# Mutations in an antibody Fv modelled against 6-carboxy-5,6,7,8-tetrahydropterin synthase

The target is a bacterial 6-carboxy-5,6,7,8-tetrahydropterin synthase.

Target sequence: MPKWIVSKSIEIDASHIVEGYNGPCARLHGHRWRIEASIIVEKLNEIGIGIDFSEIKQKLENLNLDHQHLNDIISPATAESLAKYIFDTLKQQGLNVLKVTVWETPNNKIEYSDD

Starting Fv, numbered sequentially along each chain: VH: QVQLTESGPGLVAPSQSLSITCTVSGFSLTGYAVHWVRQPPGKGLEWLVVIYADDNKHYNSALKSRLSISKDNSKSQVFLKMNSLQTDDTAMYYCARLNHDDYWGQGTTLTVSS VL: DIELTQSPATLSVTPGDSVSLSCRASQSIDDLLHWYQQKSHESPRLLIKYASTLESGIPSRFSGSGSGTDFTLSINSVETEDFGMYFCQQGFSSKKTFGGGTKLEIK

The two are predicted to dock like this:
């Protein structure tokens, strides 16, 4: 069965504390996070588009993560928890989510999928 | 304007249950954690429980067996329940946004008395 | 659970004095220690977050210091509106705790 995977990312500025951790990450940190949703599409519309990148962008922005303190949203406030939270939320909104990818830094990423 | 307002029964007999509601405005429960803190008369502050935007929860270890917390995002309400009340549960009960934030309700008094 | 021990239990001072309040944690909590003020019949108010960051709207006579297990709230030249209770609170654990408090009262 042919399918397309449409991916869109946004960047957010958010702070977090990894609670209970004694080390450089224990104190309050601000990061420029990159978050990406990868959506499975099985049909294209009349102009050859499966899902508009701007729709994915808007759904990511509507999570209201930018300029937030992640410890108010998720616990523990880790990249792993953030990826799962985004995945579950987008899936509940009706998107056929393949995976969510979160970069805490340019070199460190977490991917979450339930399959 | 961010506001939190507690409402509760005021007076409850020992062994019964406390149920108090925190009604919030000026922010969404889908973006912020809400904590419960109590203060017995003339005494210090005791943290009870937190509910996060994603509905995860952490409890004061000494009280965990008697506490539950839930919320209704559409009604902007957080619900605290405490079972098996004793007279030493008499206190002012606050809901608040803590740590990174500083928003407190005015509190609601619970008296546990025969 | 992390215990916070505040000392002294009571400070009696004259307006204009400078004072320091102590908070000691039972384990290292890095800089995740916050200070609250509570006046009679009021809700607590945040003064200092993350050990040393002054909250917006709090007078500069308040300052915080410390890291690890030992923390200090300092008030330079106490004013009459400063009398009341002071609590420390740790944000290191997912299970928060408050110190027992220090009462600042007029001599």
């Amino acid at each position: 069965m042919p399918k397309w995977i449409v991916s869109k990312s946004i960047e957010i500025d958010a702070s977090h504390i990894v609670e209970g951790y004694n080390g450089p990450c224990a104190r309050l940190h601000g990061h420029r996070w990159r978050i990406e949703a990868s959506i499975i599409v099985e049909k294209l519309n009349e102009i050859g588009i499966g899902i508009d990148f701007s729709e994915i962008k808007q759904k990511l922005e509507n999570l209201n993560l930018d300029h937030q303190h992640l410890n108010d949203i998720i616990s523990p406030a880790t990249a792993e928890s953030l990826a799962k939270y985004i995945f579950d939320t987008l899936k509940q909104q009706g998107l056929n989510v393949l995976k969510v990818t979160v970069w805490e830094t340019p070199n460190n990423k977490i991917e979450y999928s339930d399959d | 304007q961010v506001q939190l307002t507690e409402s509760g029964p005021g007076l409850v007999a020992p062994s019964q249950s406390l149920s108090i509601t925190c009604t919030v405005s000026g922010f969404s429960l889908t973006g912020y954690a809400v904590h419960w803190v109590r203060q017995p008369p003339g005494k210090g502050l005791e943290w009870l429980v937190v509910i996060y935007a994603d509905d995860n929860k952490h409890y004061n270890s000494a009280l965990k067996s008697r506490l539950s917390i839930s919320k209704d995002n559409s009604k902007s309400q957080v619900f605290l329940k405490m079972n098996s009340l004793q007279t030493d549960d008499t206190a002012m009960y606050y809901c608040a946004r803590l740590n990174h934030d500083d928003y407190w309700g005015q509190g609601t008094t619970l008296t546990v008395s025969s | 659970d992390i215990e916070l021990t505040q000392s002294p239990a009571t400070l009696s001072v004259t307006p204009g004095d400078s004072v320091s309040l102590s908070c000691r944690a039972s384990q290292s909590i890095d800089d995740l220690l916050h200070w609250y003020q509570q006046k009679s019949h009021e809700s607590p108010r945040l003064l200092i977050k993350y050990a040393s960051t002054l909250e917006s709207g709090i007078p500069s006579r308040f300052s915080g210091s410390g890291s690890g297990t030992d923390f200090t709230l300092s008030i330079n030249s106490v004013e009459t509106e400063d009398f009341g209770m002071y609590f420390c609170q740790q944000g290191f654990s997912s299970k928060k705790t408050f110190g027992g408090g220090t009462k600042l009262e007029i001599k």

All structures and binding effects described here are computational predictions, not measurements.

## Heavy-chain D54N

Heavy-chain D54, in CDR-H2, lies against target I73, I74 and Y85 and shares a backbone hydrogen bond with I73. Bearing D54N, the Fv is predicted to bind more strongly, and this variant becomes the working design.

N54 loses I73 but keeps I74 and Y85 and hydrogen-bonds to the target S75 backbone, while heavy-chain Y52 gains contact with I74. A neutral amide probably suits these nonpolar neighbours better than a carboxylate, and it can donate a hydrogen bond.

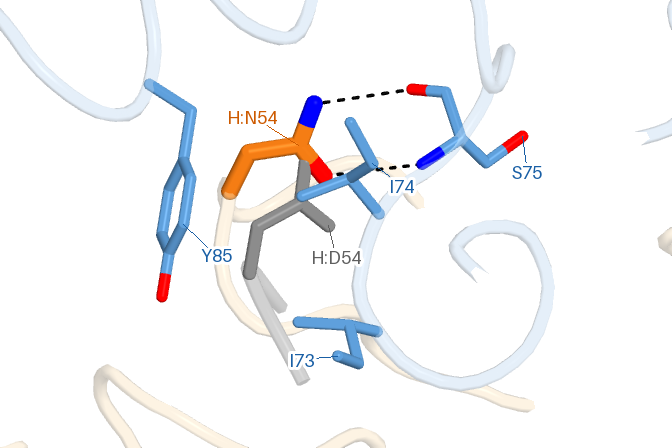
Heavy-chain D54N beside target I73, I74, S75 and Y85, with the old side chain gray, the new one orange and the target's residues blue. Only one of the repeated predictions is pictured each time, with dashes for its possible hydrogen bonds; the discussion ignores those that don't recur across predictions.

## Heavy-chain D101N

Heavy-chain D101, in CDR-H3, has no stable target contact in the working design. D101N is predicted to enhance affinity and is carried forward.

N101 makes no stable contact either, so contacts do not explain the gain. Relief of repulsion is plausible, since D101 lies near target D72 in the starting model.

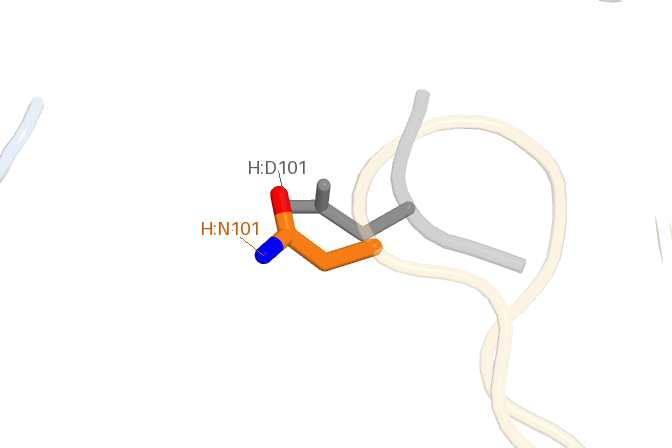
Heavy-chain D101N, with no target residue close enough to show.

## Heavy-chain T30I/H100R

Heavy-chain T30, in CDR-H1, hydrogen-bonds through its backbone to target Y85, and heavy-chain H100 bonds to target Q68. In silico, T30I/H100R looks like an improvement, and both mutations enter the working design.

I30 keeps the backbone bond and adds packing against target T89. R100 retains the Q68 bond, reaches the target N64 backbone and lies along Q68, D72 and I73. Greater reach may help at both positions, but their contributions cannot be separated.

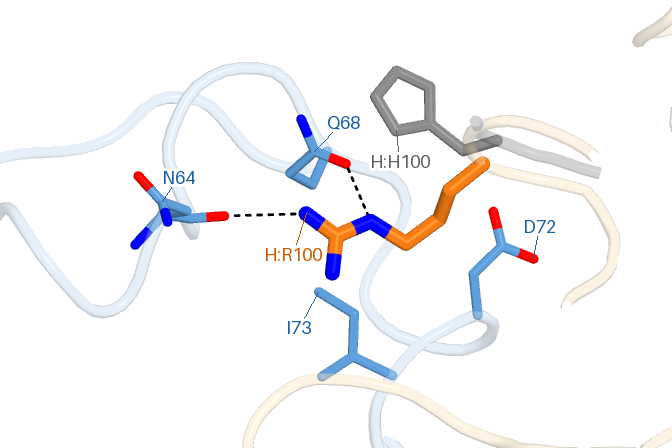
Heavy-chain H100R with target N64, Q68, D72 and I73.

## Heavy-chain N56K

Heavy-chain N56 rests on target S75 and hydrogen-bonds to its backbone. With N56K, modelled binding is weaker, and the mutation is dropped.

K56 still touches S75 but loses the bond, and heavy-chain R100 loses its bond to target Q68. Lysine is probably too long to replace the short amide as a backbone partner.

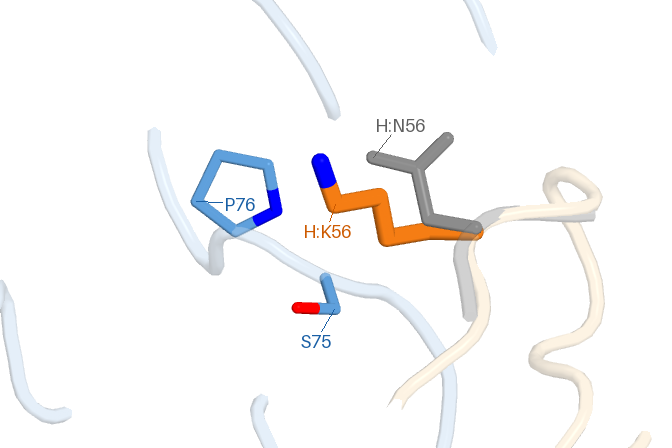
Heavy-chain N56K beside target S75 and P76.

## Heavy-chain G31D/light-chain L32Y

Heavy-chain G31 only grazes target I73 and Y85, whereas light-chain L32, in CDR-L1, packs against target I17, L28 and H69. The pair is predicted to reduce affinity sharply and is not retained.

Heavy-chain D31 remains marginal. Light-chain Y32 gains a hydrogen bond to target S15 but loses I17, and heavy-chain N54 loses target Y85. Either a charge near nonpolar residues or a bulky ring in the leucine's place could be responsible.

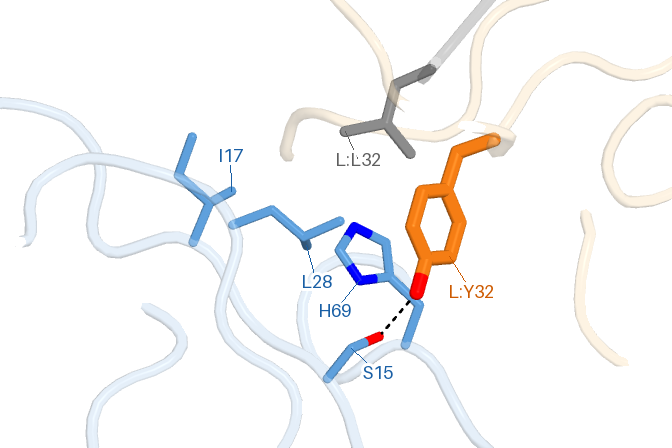
Light-chain L32Y among target S15, I17, L28 and H69.

## Heavy-chain Y52S

Heavy-chain Y52 lies across target I73, I74 and S75. Computationally, Y52S looks like a step backward, so the tyrosine stays.

S52 touches only I74, and neighbouring contacts shift, with heavy-chain N54 losing target Y85. The ring's broad surface appears to supply packing that serine cannot.

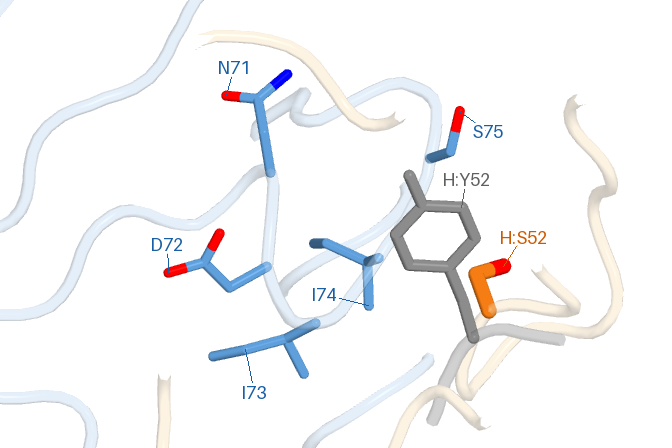
Heavy-chain Y52S against target N71 through S75.

## Heavy-chain I30V/light-chain S94D

Heavy-chain I30 contacts target Y85 and T89, while light-chain S94, in CDR-L3, hydrogen-bonds to target E19 and S75. Carrying both substitutions, the Fv binds with about the same predicted strength, and neither is kept.

V30 reproduces the isoleucine's contacts. D94 keeps its backbone bond to E19 and its bond to S75, but exchanges the side-chain bond to E19 for a like-charge approach. The preserved contacts may explain the tolerance, although opposing effects could also cancel.

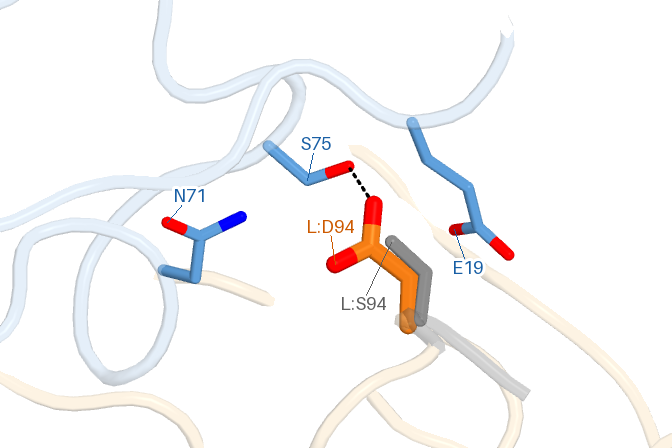
Light-chain S94D near target E19, N71 and S75.

## Heavy-chain Y52H/light-chain L32M

Heavy-chain Y52 covers target I73 to S75, and light-chain L32 meets target I17, L28 and H69. Relative to the working design, Y52H/L32M is expected to lower affinity and is set aside.

H52 keeps those neighbours and adds a hydrogen bond to the target N71 backbone, while M32 loses I17. The smaller ring or the more flexible aliphatic chain may fit less closely, but neither mutation is tested alone.

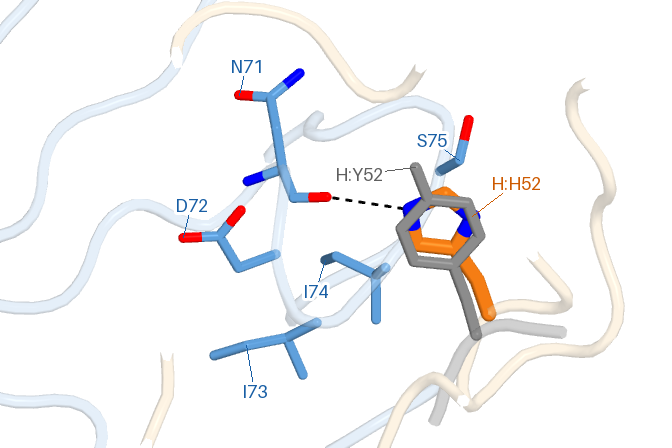
Heavy-chain Y52H alongside target N71 through S75.

## Heavy-chain Y52Q/light-chain I29D

This variant replaces heavy-chain Y52, on target I73 to S75, and light-chain I29, which just brushes target R27. In the model it looks like a large setback, and the working design stands.

Q52 keeps the tyrosine's neighbours and bonds to the backbones of target N71 and I74, while D29 has no stable contact. Added hydrogen bonds therefore do not guarantee a better prediction. Loss of the ring may contribute, as may a charge that unsettles CDR-L1.

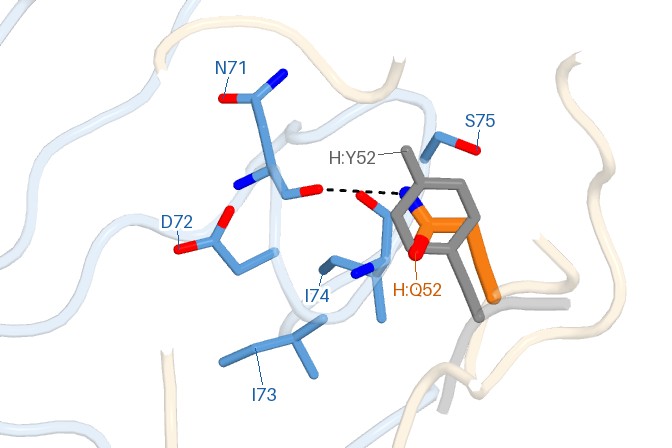
Heavy-chain Y52Q with target N71 through S75.

## Light-chain Y50N

Light-chain Y50, in CDR-L2, hydrogen-bonds to target D72. With Y50N, predicted binding strength is essentially unchanged, and the mutation is not adopted.

N50 makes no stable contact, and light-chain L32 loses target H69. The tyrosine's bond thus seems to contribute little.

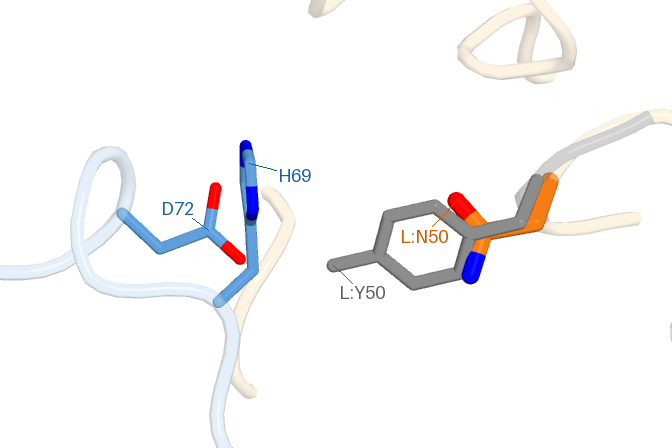
Light-chain Y50N near target H69 and D72.

## Light-chain S52T

Light-chain S52, also in CDR-L2, makes no lasting contact with the target. S52T is predicted to preserve affinity, and the working design keeps serine.

T52 likewise stays out of contact, consistent with a conservative change outside the interface.

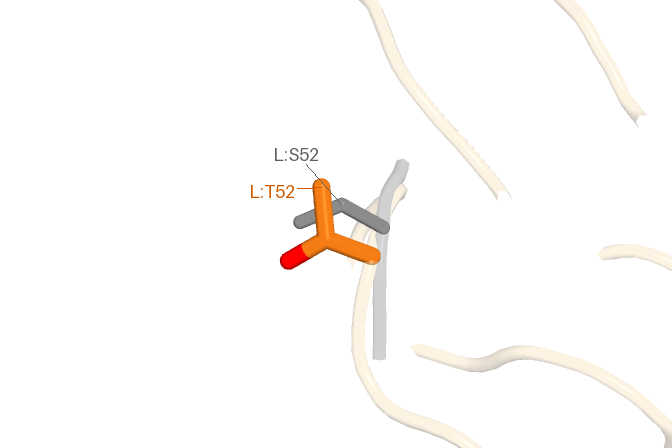
Light-chain S52T, with no target residue near enough to draw.

## Light-chain D30E

Light-chain D30 packs against target R27 and L28, forming a salt bridge with R27 and a hydrogen bond to the L28 backbone. Assessed in silico, D30E looks like a downgrade and is discarded.

E30 retains only the L28 packing, and light-chain S28 and F92 also lose R27. With charge conserved, the extra methylene probably displaces the carboxylate from its partners.

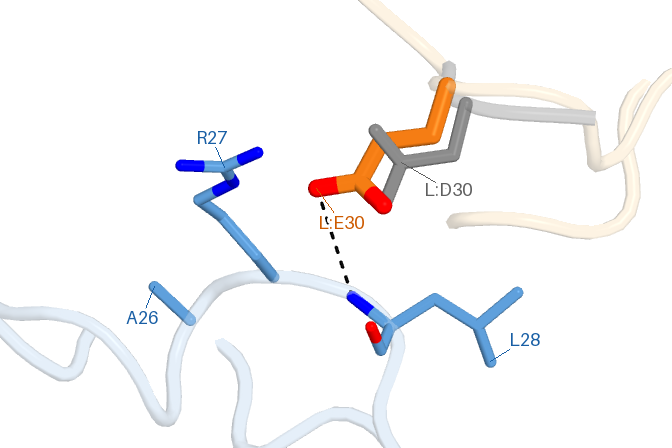
Light-chain D30E beside target A26, R27 and L28.

## Heavy-chain R100K

Heavy-chain R100 bonds to target N64 and Q68 and packs along Q68, D72 and I73. Bearing R100K, the Fv is expected to bind about as strongly, and arginine is retained.

K100 keeps only the Q68 packing, and light-chain L32 loses target I17. A long, positive side chain near target D72 may matter more than the particular hydrogen bonds.

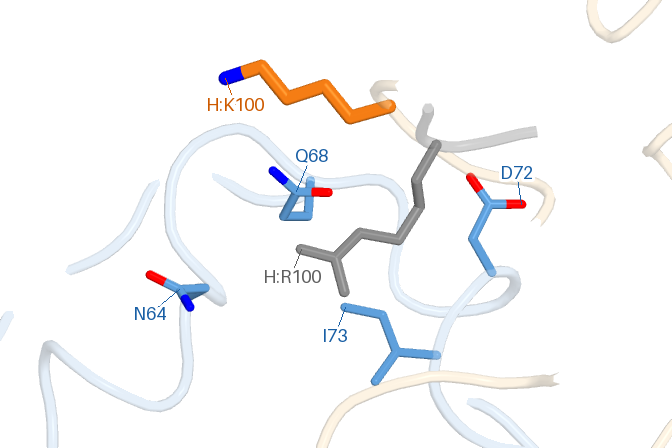
Heavy-chain R100K with target N64, Q68, D72 and I73.

## Heavy-chain A53V

Heavy-chain A53 shares a backbone hydrogen bond with target I73 and packs against I73 and Y85. A53V is predicted to leave affinity much as it is and is not carried forward.

V53 keeps these contacts and adds target I74, but heavy-chain N54 loses Y85. The added bulk seems merely to redistribute packing.

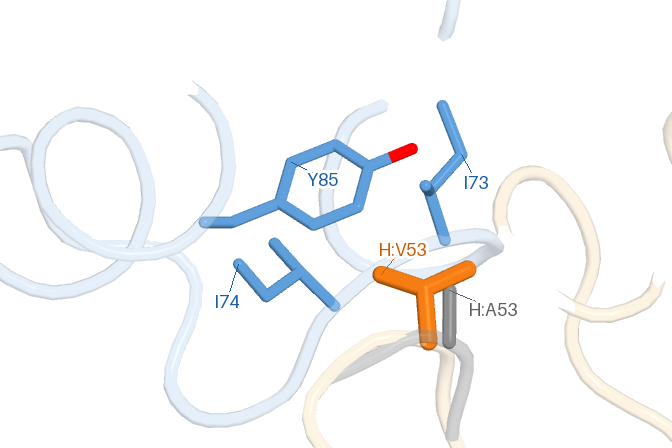
Heavy-chain A53V against target I73, I74 and Y85.

## Heavy-chain N99Y/light-chain D31E

Heavy-chain N99, in CDR-H3, only skims target D72, and light-chain D31 similarly skims target L28. Computationally, the pair looks like an upgrade, and both mutations join the working design.

Y99 now packs against D72, whereas E31 remains peripheral. The ring's added surface is a plausible cause, although no variant isolates it.

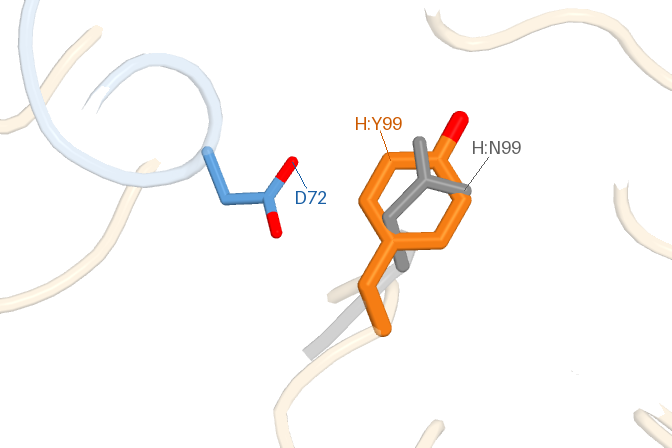
Heavy-chain N99Y beside target D72.

## The resulting design and the target's preferences

The best design combines heavy-chain T30I/D54N/N99Y/H100R/D101N with light-chain D31E. It is predicted to bind far better than the starting Fv, and its interface is modelled with confidence.

Final sequence: VH: QVQLTESGPGLVAPSQSLSITCTVSGFSLIGYAVHWVRQPPGKGLEWLVVIYANDNKHYNSALKSRLSISKDNSKSQVFLKMNSLQTDDTAMYYCARLYRNDYWGQGTTLTVSS VL: DIELTQSPATLSVTPGDSVSLSCRASQSIDELLHWYQQKSHESPRLLIKYASTLESGIPSRFSGSGSGTDFTLSINSVETEDFGMYFCQQGFSSKKTFGGGTKLEIK

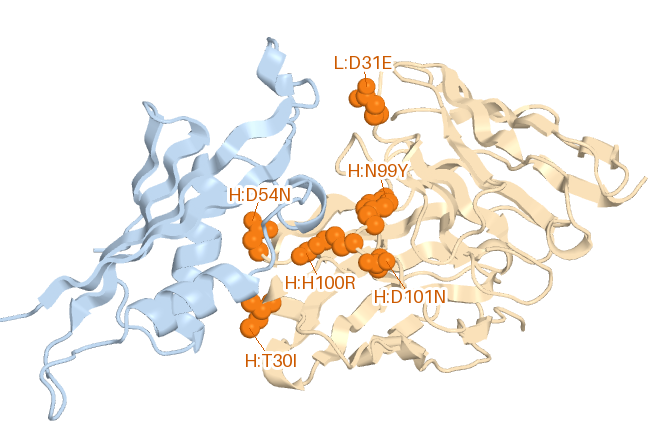
The final complex, with the target pale blue, the Fv pale orange and side chains that differ from the start as orange spheres.

Along target D72 to S75 and Y85, the predictions favor tyrosine at heavy-chain 52, alanine or valine at 53, and neutral amides at 54 and 56 that bond to the S75 backbone. Heavy-chain 30 accommodates a branched hydrophobic residue against target T89. In CDR-H3, they favor a neutral residue at 101 and arginine or lysine at 100, with tyrosine at 99 supported only as part of a pair.

On the light chain, the predictions favor aspartate at 30, facing target R27 and L28. Leucine at 32, against target I17, L28 and H69, is the safer choice, although its replacements occur only in pairs. Light-chain S93 and S94 bond to target E19, while light-chain 50 and 52 tolerate the substitutions tried.

The changes to avoid are replacing the heavy-chain Y52 ring with a smaller polar group, lengthening heavy-chain N56 or light-chain D30, and restoring acids at heavy-chain 54 or 101. Aspartate at heavy-chain 31 or light-chain 29 also warrants caution, since each accompanies a large predicted loss.